Nanobody design against a Bacillota DUF2179 domain-containing protein

The surface covered by this nanobody (VHH) was a largely hydrophobic sheet face, with an edge strand and a neighbouring helix along one side. The target was a DUF2179 domain-containing protein from Bacillota, possibly just one domain of it.

Target: MLDKMHFQNINMTAMIFTKNKEIQKVIMKEMGRGVTYWKGAGAYTNTDTYILLTVINKYEEDQIRRIVEAQDPHAFVILSEGMRVSGNFERRL

Starting nanobody: QVQLVESGGGLVQAGGSLRLSCAASGRTSDIKVAGWFRQAPGKEREIVGAIILREGITYYADSVRGRVTISRDYAQNTVYLQMNSLKPEDTAVYYCAAAVRPRSSTTYYWLRNFYWGQGTQVTVSS

Modelled complex:
């Protein structure tokens, strides 16, 4: 029996550090995922920067990579399994 | 592997200040982003802020903006969280986290998984 393949390990939290908040809109439109954001205060930039947070499933990793790379090739993206971080997200099965 | 150890927590009066430290050991050259998170009893863990280590770019949650500063010391592989004007609502366990570049990654900007410290308690009294 494949217990791990049967369970909730398919959800990932994506945390995206970017100067382009339009990524939020693209994720919502193309993936149907809710996105929470925080404005950043970069020491070496004169512009706003953002942390975007969304929950995706494992099969959406390539899709979110393509979206982020197209919108901001210098964005930092952190994918983490099983992490729960405060926001307006609901975990989906 | 990367190990993170937080220190500097404790009891402090409202309006006071506290500096937390996060010392990293192991494969520290792979760490590209460090962050601070906190979790109050009965609540979800929330981001406090993060720093992109090479560029020194910092990000802060709106709930702490203007009251905290993240800084780094490359020589000691240490990241700091300076907290000022502390409020009872800041009472929580504070966690350091680090994101590393996977060895299989050919891009600098695509990171996986946080490593977490064990946490340090901050208690702010009236």
């Amino acid at each position: 029996m494949l217990d791990k393949m049967h369970f909730q390990n398919i959800n990932m939290t994506a945390m995206i550090f970017t100067k382009n908040k339009e990524i939020q809109k693209v994720i919502m439109k193309e993936m149907g995922r809710g996105v929470t954001y925080w404005k950043g205060a970069g020491a070496y930039t004169n512009t706003d920067t953002y942390i975007l947070l969304t929950v995706i499933n494992k099969y959406e990793e390539d899709q979110i990579r393509r979206i982020v790379e197209a919108q901001d090739p210098h964005a930092f993206v952190i994918l983490s399994e099983g992490m729960r971080v405060s926001g307006n997200f609901e975990r989906r099965l | 592997q990367v190990q993170l150890v937080e220190s500097g927590g404790g009891l402090v009066q409202a309006g006071g200040s506290l500096r937390l430290s996060c010392a990293a050991s192991g494969r520290t050259s792979d760490i590209k982003v460090a962050g601070w998170f906190r979790q109050a009893p009965g609540k979800e863990r929330e981001i406090v802020g993060a720093i992109i280590l090479r560029e020194g770019i910092t990000y802060y949650a709106d709930s702490v903006r203007g009251r905290v500063t993240i800084s780094r010391d490359y020589a000691q592989n240490t990241v700091y969280l300076q907290m000022n004007s502390l409020k009872p609502e800041d009472t929580a366990v504070y966690y350091c986290a680090a994101a590393v570049r996977p060895r299989s990654s050919t891009t600098y900007y695509w990171l996986r998984n946080f490593y977490w410290g064990q946490g340090t308690q901050v208690t702010v009294s009236s």

Numbering runs sequentially along each chain and follows no antibody scheme. At the start, CDR3 ran beside the target's edge strand, hydrogen bonding to the backbone of V77 and L79, while CDR2 and framework residues covered target M15, F17, W38 and I51. All structures and effects on binding described here came from computation, not experiment. Each step was built on and compared with the reference, the best design up to that point.

Step 1, E55W/W110E/R112S/N113K, was expected to hurt badly. In the reference, binder W110 lay against target I64, R65, V77 and L79, binder R112 formed a salt bridge with target E61, and binder N113 bonded to the backbone of target L79. Binder E55 only grazed the surface. The variant could not be placed reliably. Putting a carboxylate in a mostly hydrophobic groove while removing a salt bridge was plausibly costly, though no substitution was isolated.

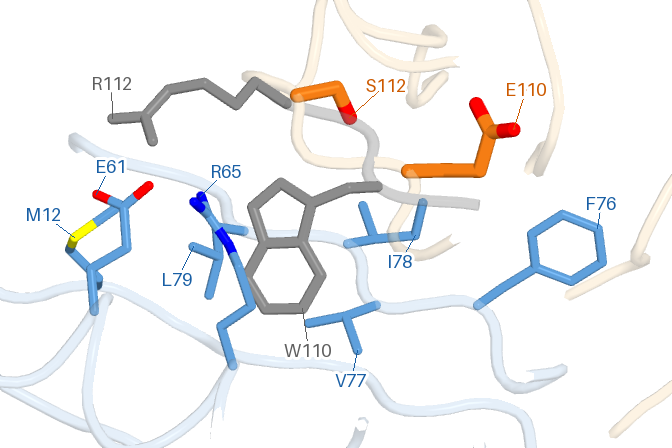
W110E and R112S near target E61, R65, V77 and L79, with old side chains gray, new ones orange and target residues blue. Each close-up shows one of several predicted models, with close polar atoms joined by dashes; the text counts only contacts that most of the models share.

Step 2 made Y59Q, which was expected to hurt. Binder Y59, in CDR2, had spread its ring over target F17, G40, T49, Y50 and I51. No trustworthy pose emerged with glutamine, whose flexible, polar side chain was probably a poor cover for that patch.

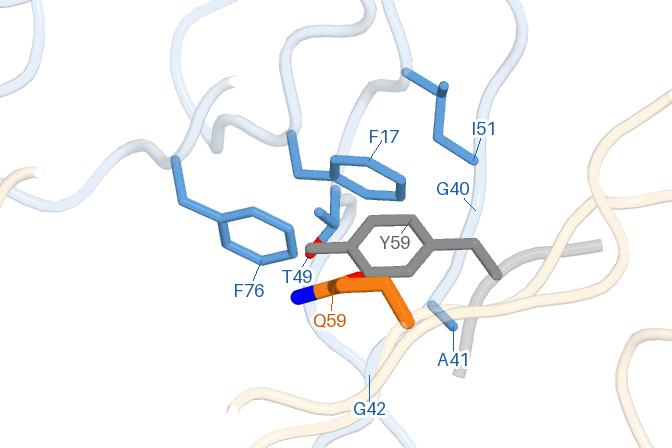
Y59Q beside target F17, G40, T49 and I51.

With Y59E in step 3, the expected harm was large, and the binding position was again uncertain. Glutamate resembles glutamine in shape but carries a charge. The added cost of stripping water from it near target F17 and I51 may explain why it fared worse.

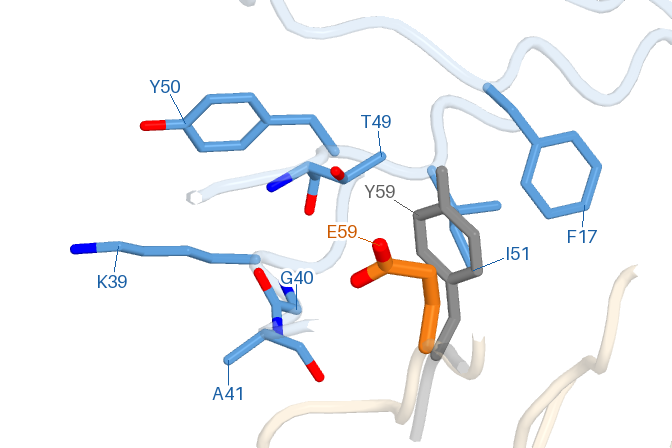
Y59E with target F17, K39, G40 and I51.

F114A, in step 4, was expected to hurt. Binder F114, late in CDR3, had rested against target M15, I78 and M83. The variant's pose was unresolved, but a methyl group could hardly fill the space of a phenyl ring among these nonpolar side chains.

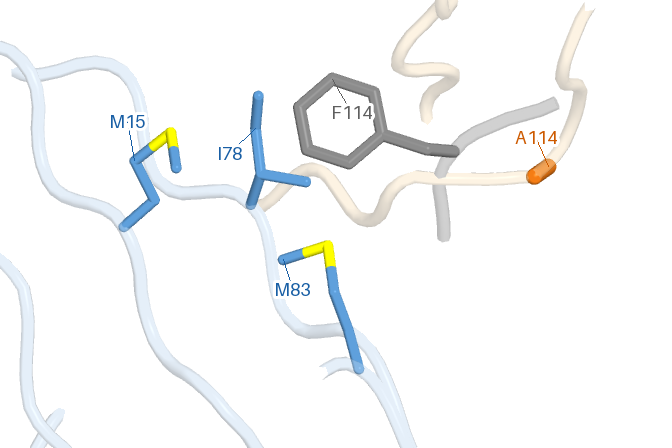
F114A near target M15, I78 and M83, with the variant laid onto the reference pose.

Step 5 tried Y59I, and this too was expected to hurt. Isoleucine kept the position hydrophobic, yet gave no dependable pose. Alongside the glutamine and glutamate results, this suggested that the patch around target F17 and G40 needed tyrosine's flat shape, its reach or its hydroxyl.

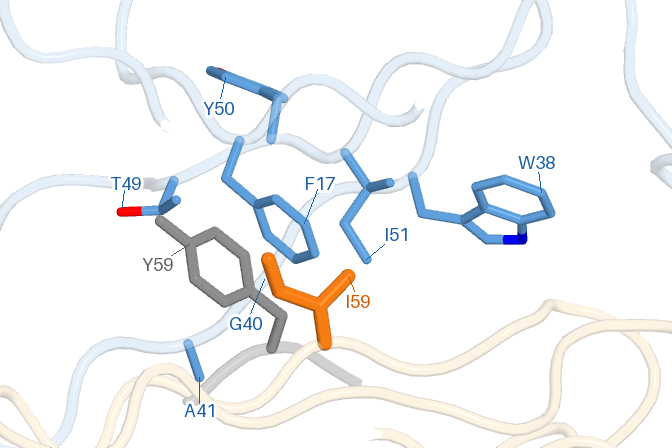
Y59I among target F17, W38, G40 and I51.

In step 6, K32W/Y59H/W110Y/L111W was expected to hurt. Binder K32 had only brushed target F76, while binder L111 touched target I78 and bonded to the edge strand. The substitutions enlarged both and shrank the rings at binder positions 59 and 110. The new contacts could not be established. Losing Y59 had been costly before, but its share here was unknown.

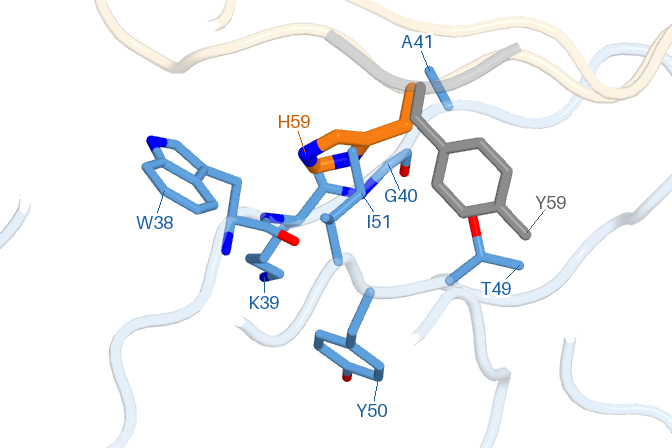
Y59H near target G40, T49 and I51, with the variant laid onto the reference pose.

K32L, step 7, was expected to help and became the reference. Where the CDR1 lysine had hardly reached target F76, leucine settled against the ring, a natural pairing of nonpolar groups that probably contributed to the gain. The surrounding interface shifted too. Binder I57 picked up target G40 and binder Y59 picked up target K39, while binder A50, Y59 and F114 lost their packing with target F17, T49 and M83, respectively.

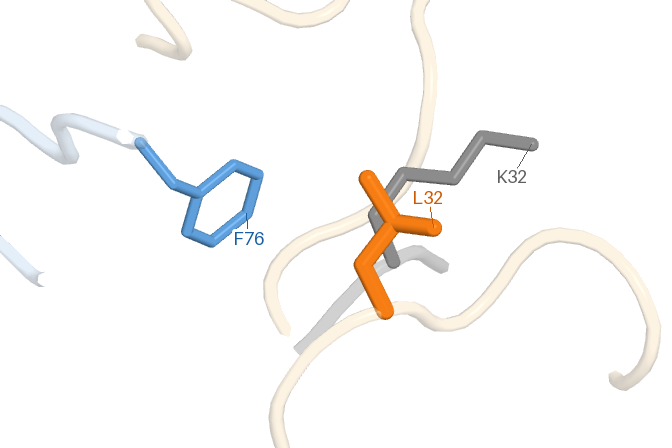
K32L next to target F76.

Step 8 combined I52L/I57Y/W110L/R112N, which was expected to hurt severely. Binder I52 and I57 had contacted target F17 and G40, and the variant had no reliable placement. As in step 1, both the aromatic ring at binder position 110 and the charge facing target E61 were removed. That shared loss was a reasonable suspect, although the CDR2 substitutions may also have mattered.

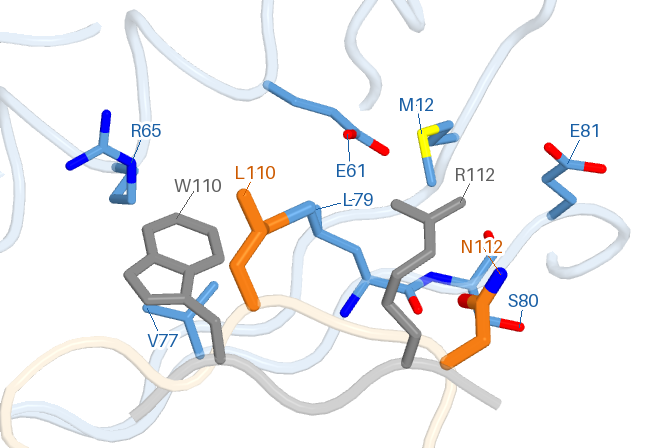
W110L and R112N near target E61, R65, V77 and L79.

Step 9 introduced T107G/Y108F/Y109A/L111V in CDR3. It was expected to help, and the variant took over as the reference. Binder Y108 had merely skimmed target F76, whereas F108 lay among target R65, V68, E69, P73, A75 and V77 and made a backbone hydrogen bond with P73. Binder A109 gave up the tyrosine's contacts with target P73, kept the backbone bond to V77, added one to A75 and touched F76.

Binder G107 lightly met the target's P73 to F76 stretch, which threonine had not steadily reached, and binder V111 retained leucine's contacts. Elsewhere, binder F37 and A50 regained target M15 and F17. Glycine and alanine may have let the loop seat its phenylalanine against the helix, but the gain could be credited only to the whole set.

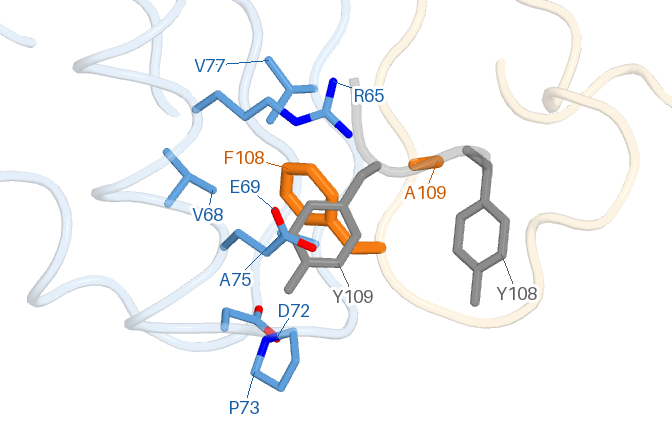
Y108F and Y109A with target R65, V68, P73, A75 and V77, the old binder laid onto the new pose.

F114L was expected to hurt in step 10. The binder's phenylalanine had spanned target M15, I78 and S80, while leucine reached only I78. Neighbouring binder N113 also lost its backbone bond to target L79. As with alanine, a smaller side chain apparently underfilled the site, and here it may have loosened the strand pairing as well.

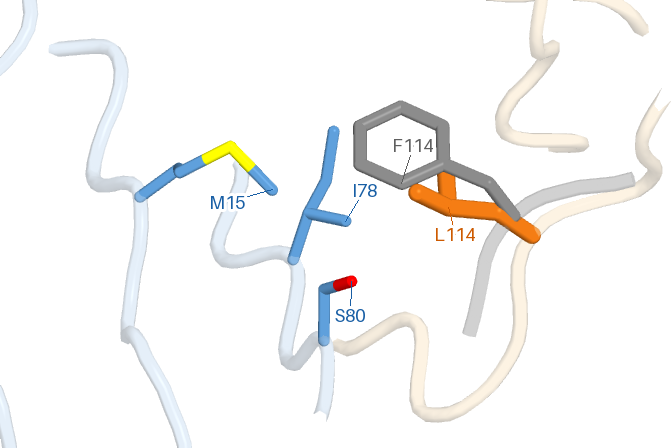
F114L beside target M15, I78 and S80.

For V33L/R101E/V111F/F114W in step 11, the expected effect was strongly harmful. Binder L33 kept target F17 but lost I78, which also slipped away from binder A99. Binder E101 lacked the arginine's faint contact with target F76. Binder F111 preserved valine's contacts, and binder W114 still met target M15 and I78 while hydrogen bonding to S80. Several larger side chains may have crowded one another around target I78, but these modest contact changes did not fully explain so large a loss.

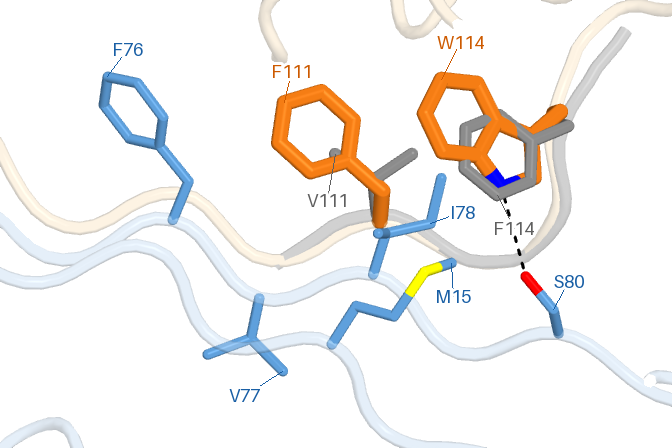
V111F and F114W around target M15, V77, I78 and S80.

Step 12, W110Y, was expected to make little difference and was not carried forward. The binder's tyrosine kept target R65, V77 and L79 but no longer reached E61 or I64. A smaller aromatic ring seemed enough for this groove, which also made W110Y a less likely cause of the loss in step 6.

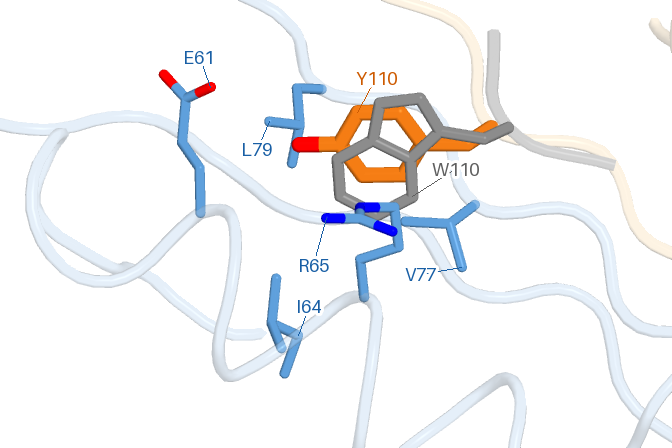
W110Y with target E61, I64, R65, V77 and L79.

E55Q/G56A/I57Y/A99V, step 13, was expected to hurt a great deal. Binder E55 had no lasting contact, G56 lay just within reach of target A41, I57 met target G40, and A99 met target I78. The variant's pose was too uncertain to read. Added bulk could have distorted the CDR2 turn or crowded target I78. I57Y had also appeared in step 8, but was never tested alone.

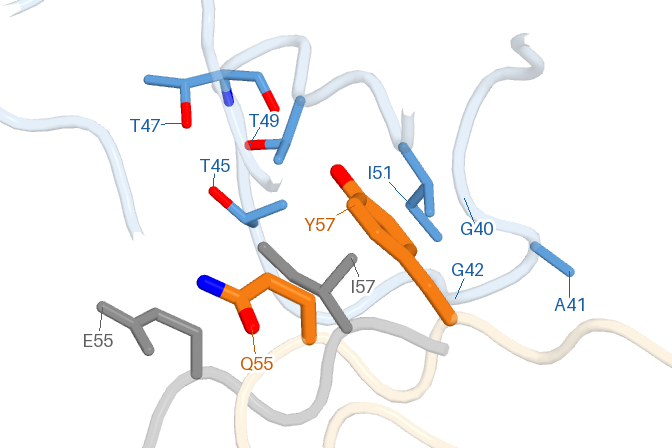
I57Y and E55Q near target G40, A41, T49 and I51.

Step 14 made I57V/Y59F/G107Y/V111R, a combination expected to hurt heavily. Binder V57 kept target G40 and added A43. Binder F59 covered much the same patch as tyrosine and added target W38, but could not hydrogen bond to T49. Binder R111 formed a salt bridge with target E81, at the expense of its contact with I78 and its backbone bonds to V77 and L79. Binder Y107 made no steady contact, while binder F108 lost target P73 and binder A50 lost target F17. The disrupted CDR3 pairing probably outweighed the new salt bridge, though individual effects could not be separated.

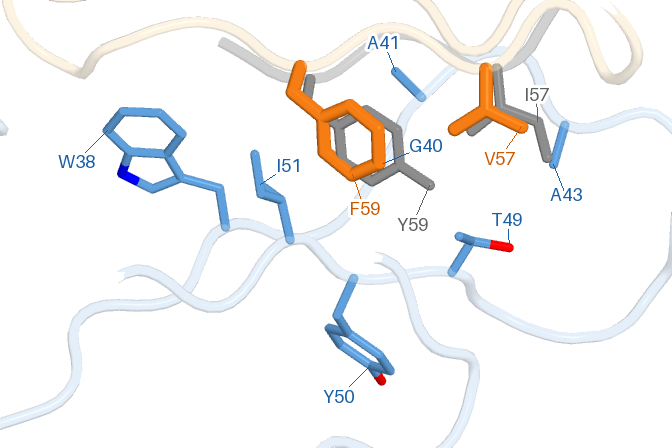
Y59F and I57V among target W38, G40, A43, T49 and I51.

V111I, in step 15, was expected to leave binding about the same, and valine stayed. The binder's isoleucine made the same backbone bonds to target V77 and L79 and the same contact with I78. Both residues are β-branched and suit a strand, and the extra carbon apparently added little.

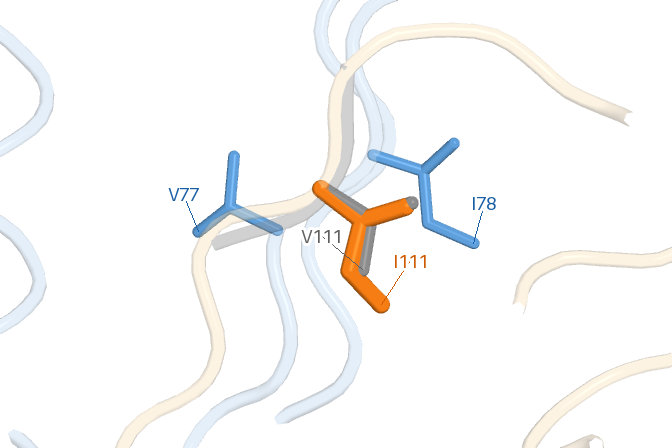
V111I against target V77 and I78.

No appreciable effect was expected from S104G in step 16, and it was not kept. Neither serine nor glycine at this CDR3 position had steady contact with the target, consistent with that result.

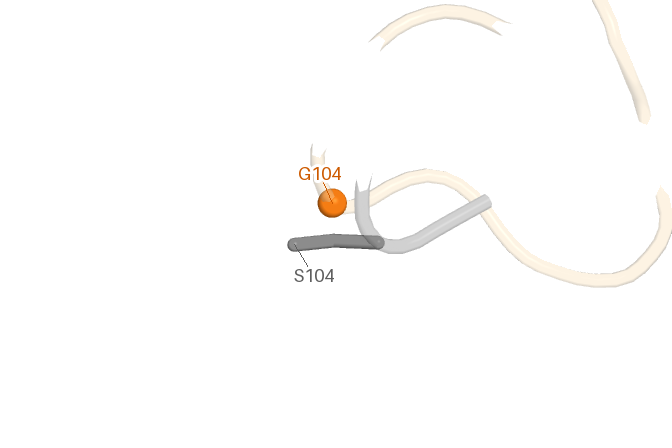
S104G, with no target residue close enough to be drawn.

The best design was the step 9 reference, carrying K32L/T107G/Y108F/Y109A/L111V. It had a confidently modelled interface and was predicted to bind far better than the starting nanobody.

Final nanobody: QVQLVESGGGLVQAGGSLRLSCAASGRTSDILVAGWFRQAPGKEREIVGAIILREGITYYADSVRGRVTISRDYAQNTVYLQMNSLKPEDTAVYYCAAAVRPRSSTGFAWVRNFYWGQGTQVTVSS

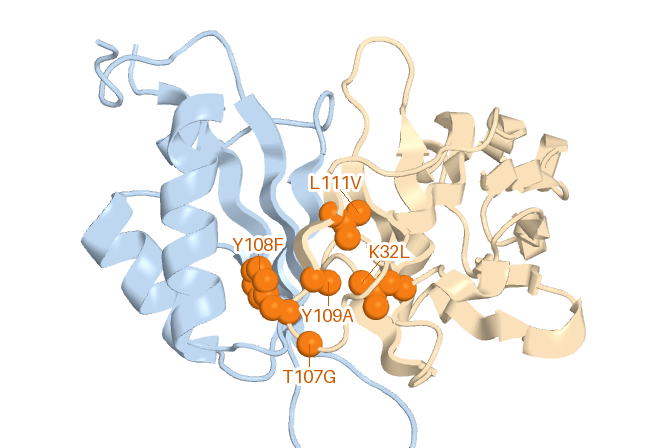
The final complex, with the target pale blue, the binder pale orange and side chains that differ from the start shown as orange spheres.

For this target, the predictions favored a CDR3 whose backbone paired with target A75, V77 and L79, flanked by nonpolar side chains. On the helix side, the preferred design had F108 near target V68 and P73, tryptophan or tyrosine at binder position 110, and R112 facing target E61. Small residues at binder positions 107 and 109 accompanied that arrangement, and valine or isoleucine served at 111. On the sheet face, the predictions favored binder L32 against target F76, Y59 over target F17, G40 and I51, and F114 against target M15 and I78.

They disfavored glutamine, glutamate or isoleucine at binder position 59 and smaller aliphatic residues at 114. On the weaker evidence of combined substitutions, they also argued against removing the ring at binder position 110 together with R112, adding bulk around target I78 or in the CDR2 turn, and trading strand pairing for a salt bridge.